Mutational analysis of an antibody Fv modelled against a DUF4426 protein

The target was a DUF4426 domain-containing protein from Porticoccaceae, possibly one domain of the full protein: MKNKANWSCLGLLIAALWSAHGAWAEDRPFREFGDYRVYYSAFNSSFVDPDIAATYEIVRGRDRGLINIAVVPMGTMGGRPAQVSGHVSNIFAQRQKLDFFEVREGDAVYYLAPFRFEHEDSLTFNVTVKPAPDLPSYTLSFQKTFYRDR

The starting binder was an antibody Fv with heavy and light variable domains: VH: QVQLVQSGGGVVQPRRSLRLSCAASGFTFSSYNMHWVRQAPGKGLEWVAVIRYKRGSTYYADSVKGRFTVSRDNSKNTLYLQMNSLRAEDTSVYYCAREQGSSPGFFRFGTYLDTWGQGTLVTVSS VL: QPVLTQPPSASGSPGQRVTISCSGSSSNFGDLFVNWYQQLPGTAPKLLIYSNNKRPSGVPDRFSGSKSGTSASLAISGLQSEDEAVYYCAALVPGEDDYFVFGGGTKLTVL

Modelled complex:
């Protein structure tokens, strides 16, 4: 781990605390399902640190993406283990299965799945989350356009 | 306190070589990616190279690929830039800089250069 | 060719607010995180803003950053004579080979 976010001073703690919680948890879109928030994001695989990608055997590439799902109980800060599945489709309804794998960062748990895309590909993600064995499954959908890196 | 102190600049003829050094103190050097950035006289900043700490992987700007080599010696807390086959357009002030990231997880959200050396001038002149 | 475009110059009087824009031509600019660096005459660049809108310790809160779509902005309120400098936006552009890219720089003159 590179040295943590910034090394903030006390006089700016309110703004720094807002920033230091990481835009990741507070700025990410989510859907609420029962007593859970499900955070979701999709991005080019090139945003993964190369050394971390090697650790998790993530293929980075110009036409490769990753979707991240975190299942967070209401009133808590970190994701918990859950069943996560789904697919992604293009405008021609061609599907790719999302093969999610579990990632742990400290006590928090989240799920990543790789997908491929073409330049200017408008993709629709459909994700099913079962937060606990005794709870129903919930679904969410979102769309994002992807561009190849140069 | 975090500090980067540079040395090794000077005047050199075209097609010759020069090695720059950047000595680090005040932090665990071996845990940081390190960069070189240059600035031609009267011009803007141009990124040159990075060396990553974990595997020593290196990446270069197209303008210097094949001619410049970035390296590090963690036992001496020192970053190096070996510049071969120098050209007039390589004339610049060269800065070393330490990389920071705003997120320690999988993702490089907000990589930035938080500490810079003082710069060293390299003049390539016949 | 540069990915990040800045106006070459900007000016303002003491006490005023000035903004400096940084626009990206890449379709992926919306996913990038923009940094701002201040370079006072004859000195090394200094980090001013990181991750679009965050300030490192020691940078006054009259400096602020924002980003929307394909454009980022640095705002300086309460302009002071010591703010006369060149300001660069920058970002890591991830790919097979990573690059840092700097904008062309904006020379700020305090009138």

The site centred on target residues Ser46 to Ile52, a stretch of helix and loop, and on neighbouring strands bearing Phe43, Val103, Glu105, Tyr110 and Leu112. Initially, heavy CDR-H3 lay across this largely hydrophobic surface, CDR-H2 faced the acidic Asp49 and Asp51, and the light chain reached Phe47, Arg60, Lys144 and Tyr147. Residues are numbered sequentially along each chain. All structures and binding effects were computed, not measured. Each mutant was made from, and compared with, the best design so far, termed the incumbent.

Heavy G101D left predicted binding essentially unchanged. Gly101, in CDR-H3, had only grazed target Lys4. The mutant could not be placed with confidence, so any pairing of the new carboxylate with that lysine remained unknown, and the starting design was kept.

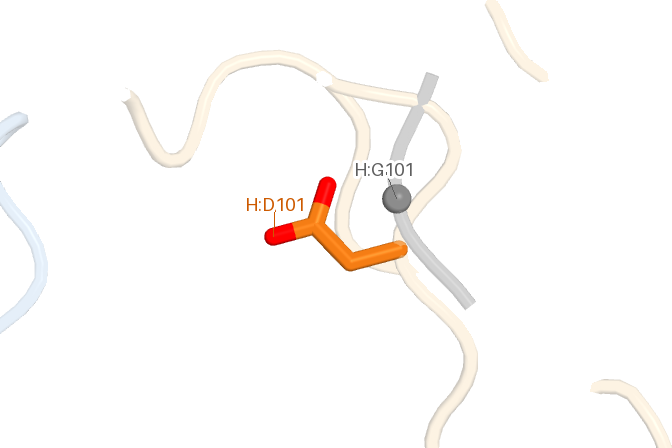
Heavy G101D, with no target residue near enough to draw; close-ups show old side chains in gray, new ones in orange and target residues in blue. The close-ups each come from a single predicted structure, whose polar contacts are dashed; the text goes by what most predictions agree on, which may be fewer bonds.

Light D31L+G95P underperformed in silico. Asp31, in CDR-L1, had packed against target Phe47 and formed a salt bridge with Lys144, while the backbone of Gly95, in CDR-L3, had hydrogen-bonded to target Arg60. The mutant had no reliable pose. Leucine cannot form a salt bridge and proline restricts the backbone, so either mutation could have been responsible.

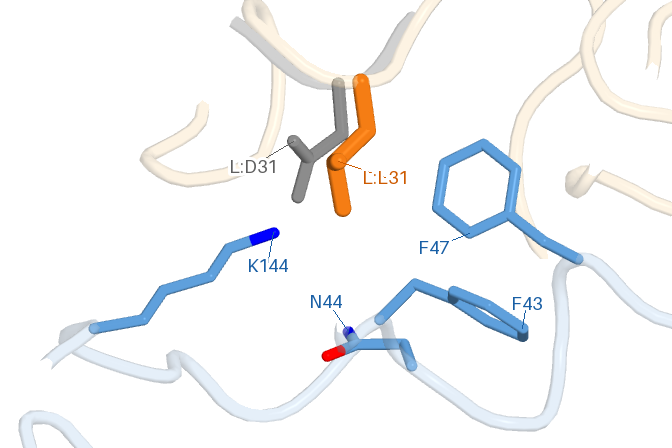
Light D31L, overlaid on the earlier pose, with target Phe43, Asn44, Phe47 and Lys144.

With heavy E99W, the modelled interface deteriorated. Glu99, at the base of CDR-H3, had made no consistent target contact, and the mutant's placement was uncertain. Contacts therefore did not explain the loss, although a bulky indole here may have disturbed the loop.

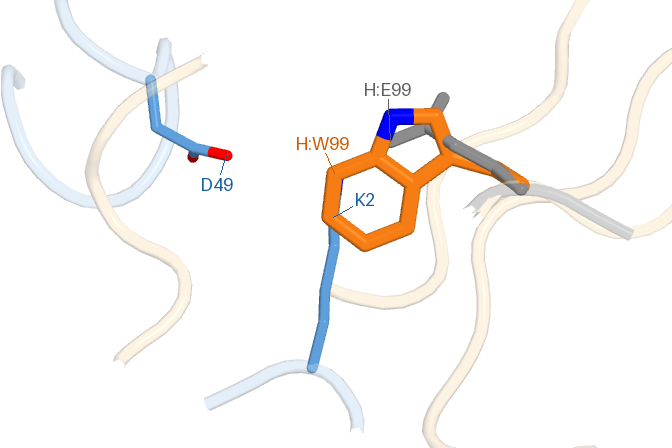
Heavy E99W, overlaid on the earlier pose, with target Lys2 and Asp49.

Heavy Y32S performed about as well as the incumbent in silico and was not adopted. Tyr32, in CDR-H1, had packed against and hydrogen-bonded to target Asn3. The shorter serine made no lasting contact and the pose shifted, suggesting that this contact with the target's N-terminus contributed little.

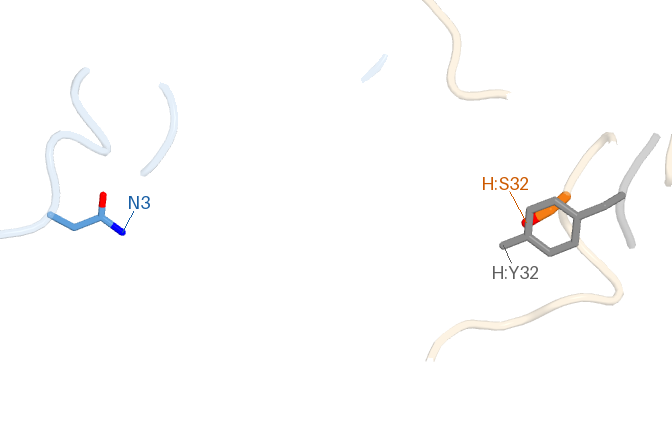
Heavy Y32S beside target Asn3.

Predicted binding was also largely unchanged by heavy G105L. In CDR-H3, Leu105 retained the glycine's backbone hydrogen bond to target Glu105 and added packing against Val103 and Tyr110. However, the pose moved and heavy Arg108 lost contact with target Pro50, which may have offset the new packing. The incumbent stayed.

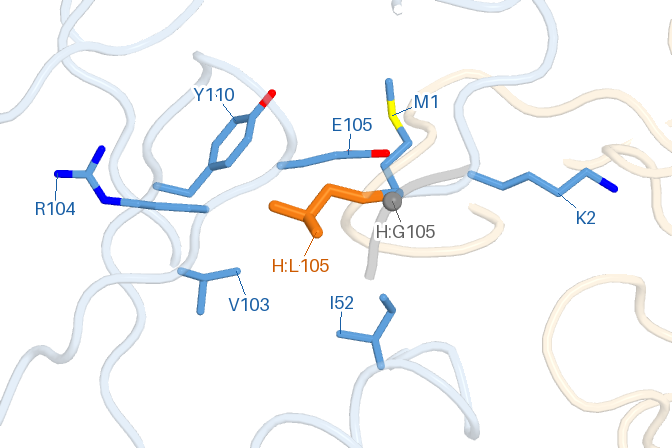
Heavy G105L with target residues including Ile52, Val103, Glu105 and Tyr110.

Heavy G105R improved predicted binding and became the incumbent. The backbone hydrogen bond to target Glu105 persisted, and in the shifted pose heavy Pro104 gained packing against target Tyr110. A positive charge may suit the vicinity of a glutamate, but no salt bridge was seen. The benefit may instead have come from how the loop was seated.

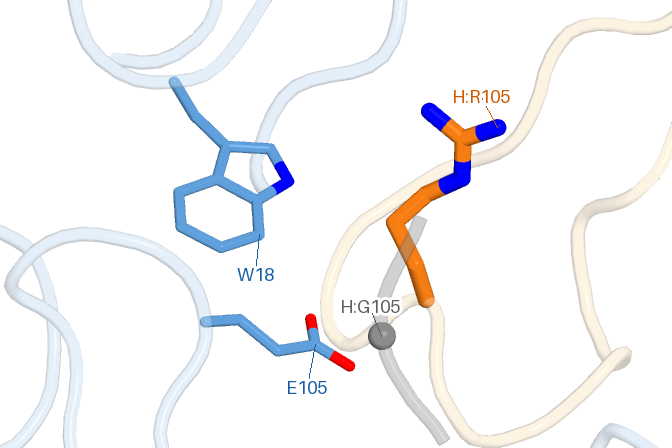
Heavy G105R with target Trp18 and Glu105.

Heavy R52D reduced predicted binding. Arg52, in CDR-H2, had formed salt bridges with target Asp49 and Asp51 and packed against Pro50. No dependable pose emerged for the mutant, but a carboxylate facing these aspartates would be expected to replace attraction with repulsion.

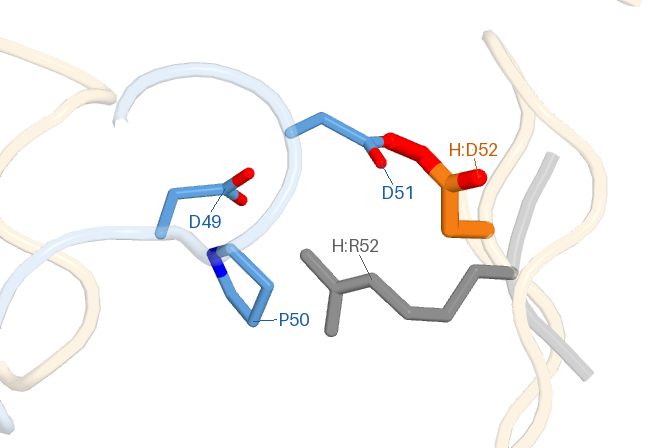
Heavy R52D with target Asp49, Pro50 and Asp51.

The modelled interface deteriorated with heavy R52H + light D31I, whose pose was likewise unresolved. Histidine is shorter than arginine and mostly neutral, making it a poor ionic partner for target Asp49 and Asp51, and isoleucine could not preserve the light-chain salt bridge to target Lys144. The two effects could not be separated.

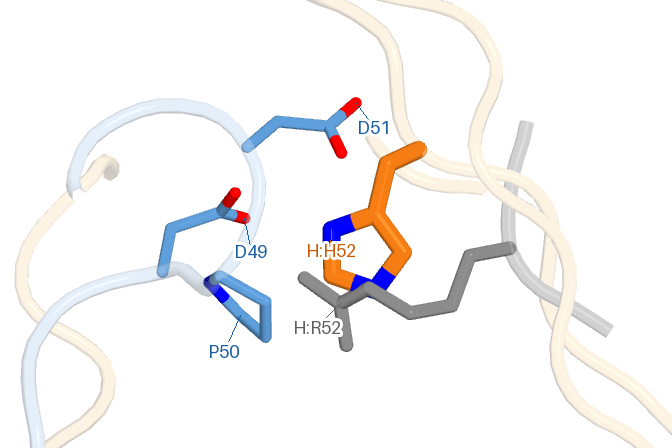
Heavy R52H with target Asp49, Pro50 and Asp51.

Heavy R55I+R105G underperformed in silico. Arg55, in CDR-H2, had engaged target Asp51 through a salt bridge and a hydrogen bond to its backbone, neither of which an isoleucine side chain can supply. The second mutation reversed the earlier favourable G105R. With no trustworthy pose and both arginines removed together, the separate cost of losing Arg55 was unclear.

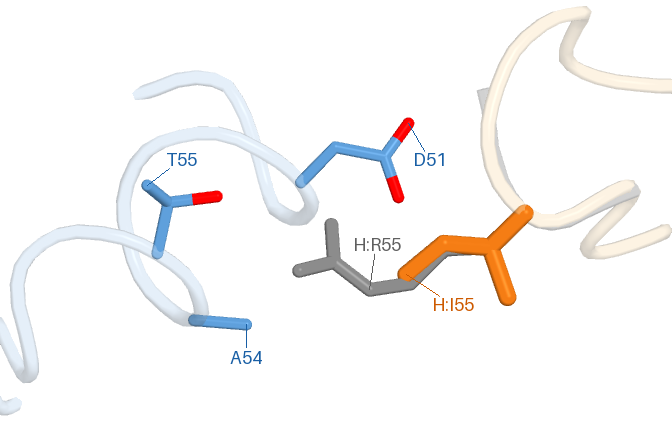
Heavy R55I, overlaid on the earlier pose, with target Asp51, Ala54 and Thr55.

Heavy R52N+G110A made little difference to predicted binding and was not retained. Asn52 only brushed target Asp51, and position 110 in CDR-H3 made no regular contact as either glycine or alanine. As the pose shifted, heavy Lys54 lost its packing against target Asp51 and heavy Arg108 its packing against Phe47. The Arg52 salt bridges were thus dispensable in this pairing, which suggested that the damage from R52D owed more to the added negative charge than to their loss.

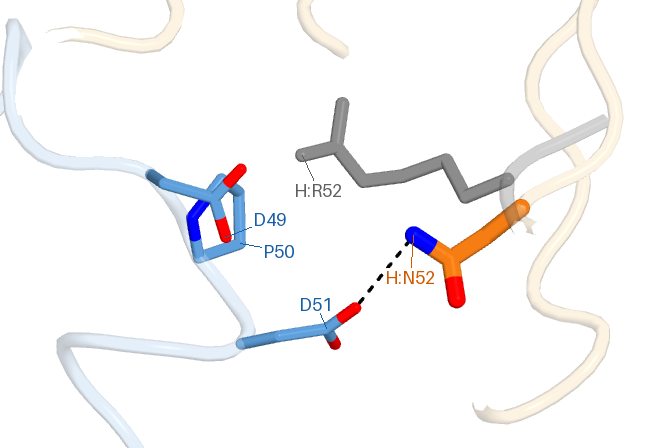
Heavy R52N with target Asp49, Pro50 and Asp51.

With heavy F106W+F109G, the modelled interface improved greatly, and this CDR-H3 mutant became the incumbent. Phe106 had packed against target Ile52, Val103, Tyr110 and Leu112, with its backbone hydrogen-bonded to Asp49 and Glu105. Trp106 kept all of these and also reached Trp24, Phe43 and Asn68. Gly109 gave up the phenylalanine's packing against target Arg28 and Phe43 and merely skimmed Phe47. In the altered pose, heavy Phe107 exchanged target Asn68 for Trp24. The larger indole plausibly filled the hydrophobic patch better, perhaps using room freed at position 109, but neither mutation was tested alone.

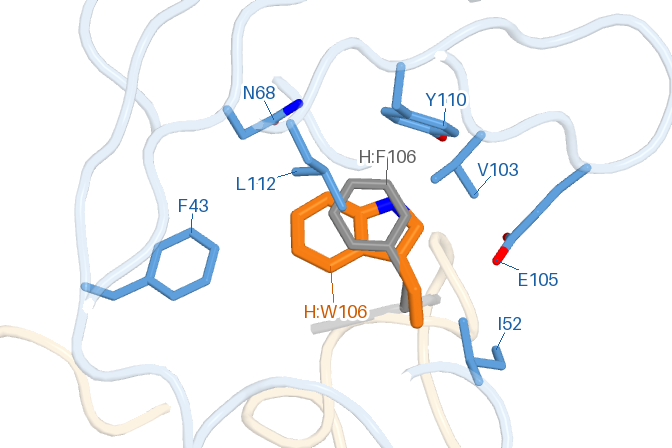
Heavy F106W with target Phe43, Ile52, Asn68, Val103, Glu105, Tyr110 and Leu112.

Predicted binding was about the same for heavy R105K + light F33Y, and the incumbent stood. Lys105 reproduced the backbone hydrogen bond and packing that arginine now made with target Glu105, consistent with either long, basic side chain serving here. In CDR-L1, Tyr33 lost the phenylalanine's packing against target Arg28 and made only glancing contact with Trp24 and Asp27.

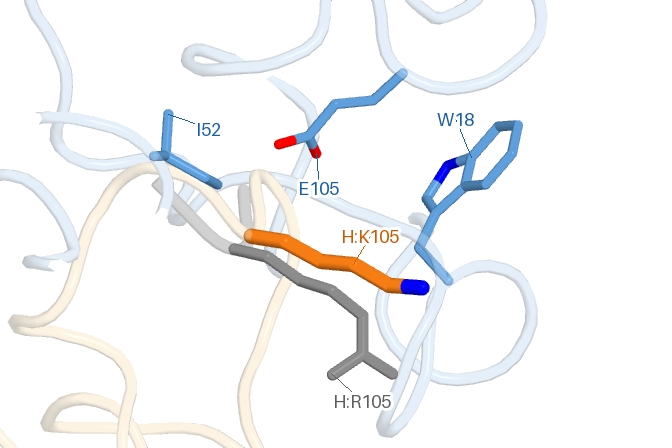
Heavy R105K with target Trp18, Ile52 and Glu105.

Heavy S103Y + light F33L neither outperformed nor underperformed appreciably in silico and was set aside. In CDR-H3, Ser103 had scarcely reached target Trp18 and Trp24, whereas Tyr103 packed against Gly22. Heavy Arg108 also gained packing against target Val48, while light Leu33 kept only marginal contact with Arg28. These small gains and losses may have cancelled, or mattered little.

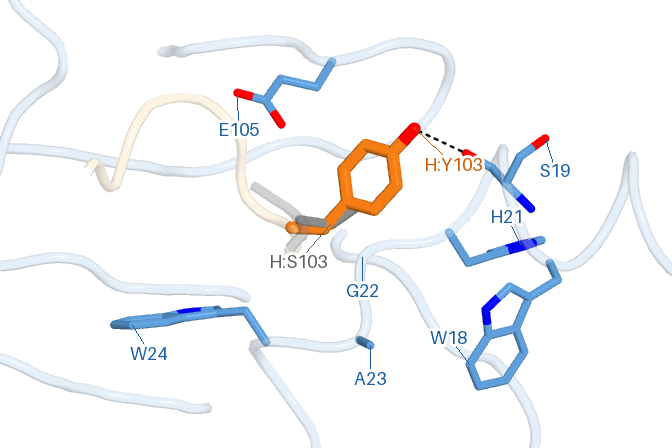
Heavy S103Y with target residues including Trp18, Gly22, Trp24 and Glu105.

Heavy S103K + light L32A outperformed the incumbent in silico and replaced it. Lys103 came only into slight contact with target Glu26, although their charges were complementary. In CDR-L1, Ala32 packed against target Phe47 as leucine had. The pose shifted, with light Asp31 gaining packing against target Phe43 and light Asn28 losing a hydrogen bond to Asp149. The smaller alanine may have let CDR-L1 settle closer, but the gain could not be assigned to either mutation.

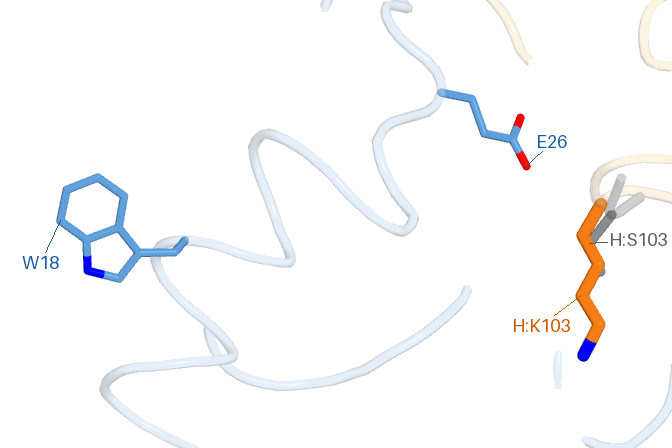
Heavy S103K with target Trp18 and Glu26.

Heavy R108Y + light D31L sharply reduced predicted binding and was discarded. Arg108, in CDR-H3, had formed a backbone-to-backbone hydrogen bond with target Phe47 and packed along Phe47, Val48 and Asp49. Light Asp31 had packed against target Phe43 and Phe47 and paired with Lys144. The mutant gave no credible pose. A rigid ring may have fitted poorly where the flexible arginine lay, and leucine again removed the salt bridge, so both mutations could have contributed.

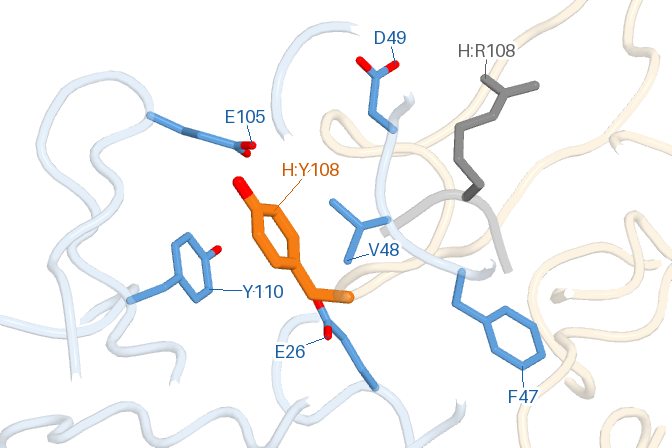
Heavy R108Y, overlaid on the earlier pose, with target residues including Phe47, Val48 and Asp49.

The best design overall carried heavy S103K+G105R+F106W+F109G and light L32A. It far outperformed the starting design in silico, and its interface was predicted with confidence.

Its sequence was: VH: QVQLVQSGGGVVQPRRSLRLSCAASGFTFSSYNMHWVRQAPGKGLEWVAVIRYKRGSTYYADSVKGRFTVSRDNSKNTLYLQMNSLRAEDTSVYYCAREQGSKPRWFRGGTYLDTWGQGTLVTVSS VL: QPVLTQPPSASGSPGQRVTISCSGSSSNFGDAFVNWYQQLPGTAPKLLIYSNNKRPSGVPDRFSGSKSGTSASLAISGLQSEDEAVYYCAALVPGEDDYFVFGGGTKLTVL

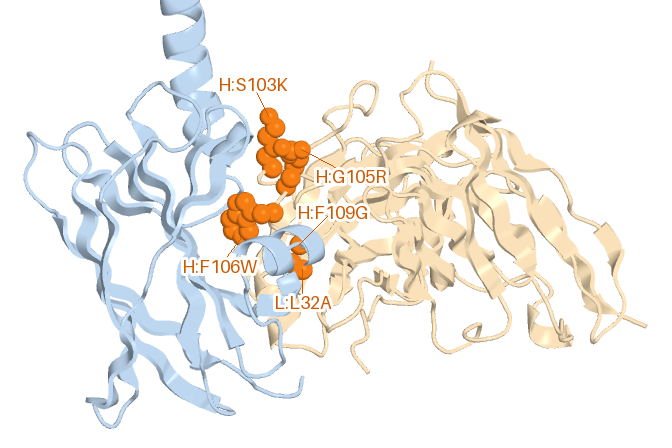
The final complex, with the target in pale blue, the binder in pale orange and side chains differing from the start as orange spheres.

For this target, the predictions favored an interface built around heavy positions 105 to 108. Position 106 suited a large aromatic over target Phe43, Ile52, Val103, Tyr110 and Leu112, best represented by tryptophan together with glycine at 109. Beside it, Phe107 covered target Phe43 and Phe47, and a long basic residue at 105 lay against target Glu105. Backbone hydrogen bonds from Trp106 and Arg108 held the loop to target Asp49 and Phe47. At the edges, the favored design set heavy Arg52 and Arg55 against the target's Asp49/Asp51 patch, although asparagine at 52 was tolerated alongside G110A. It also combined heavy Lys103 with a small residue at light 32, and paired light Asp31 with target Lys144.

The predictions argued against an acidic residue at heavy 52 and tryptophan at heavy 99. Hydrophobic replacements of light Asp31 or heavy Arg55, tyrosine at heavy 108, histidine at heavy 52 and proline at light 95 also appeared only in mutants with reduced predicted binding, but each was tested alongside a second mutation, so the case against them was less certain.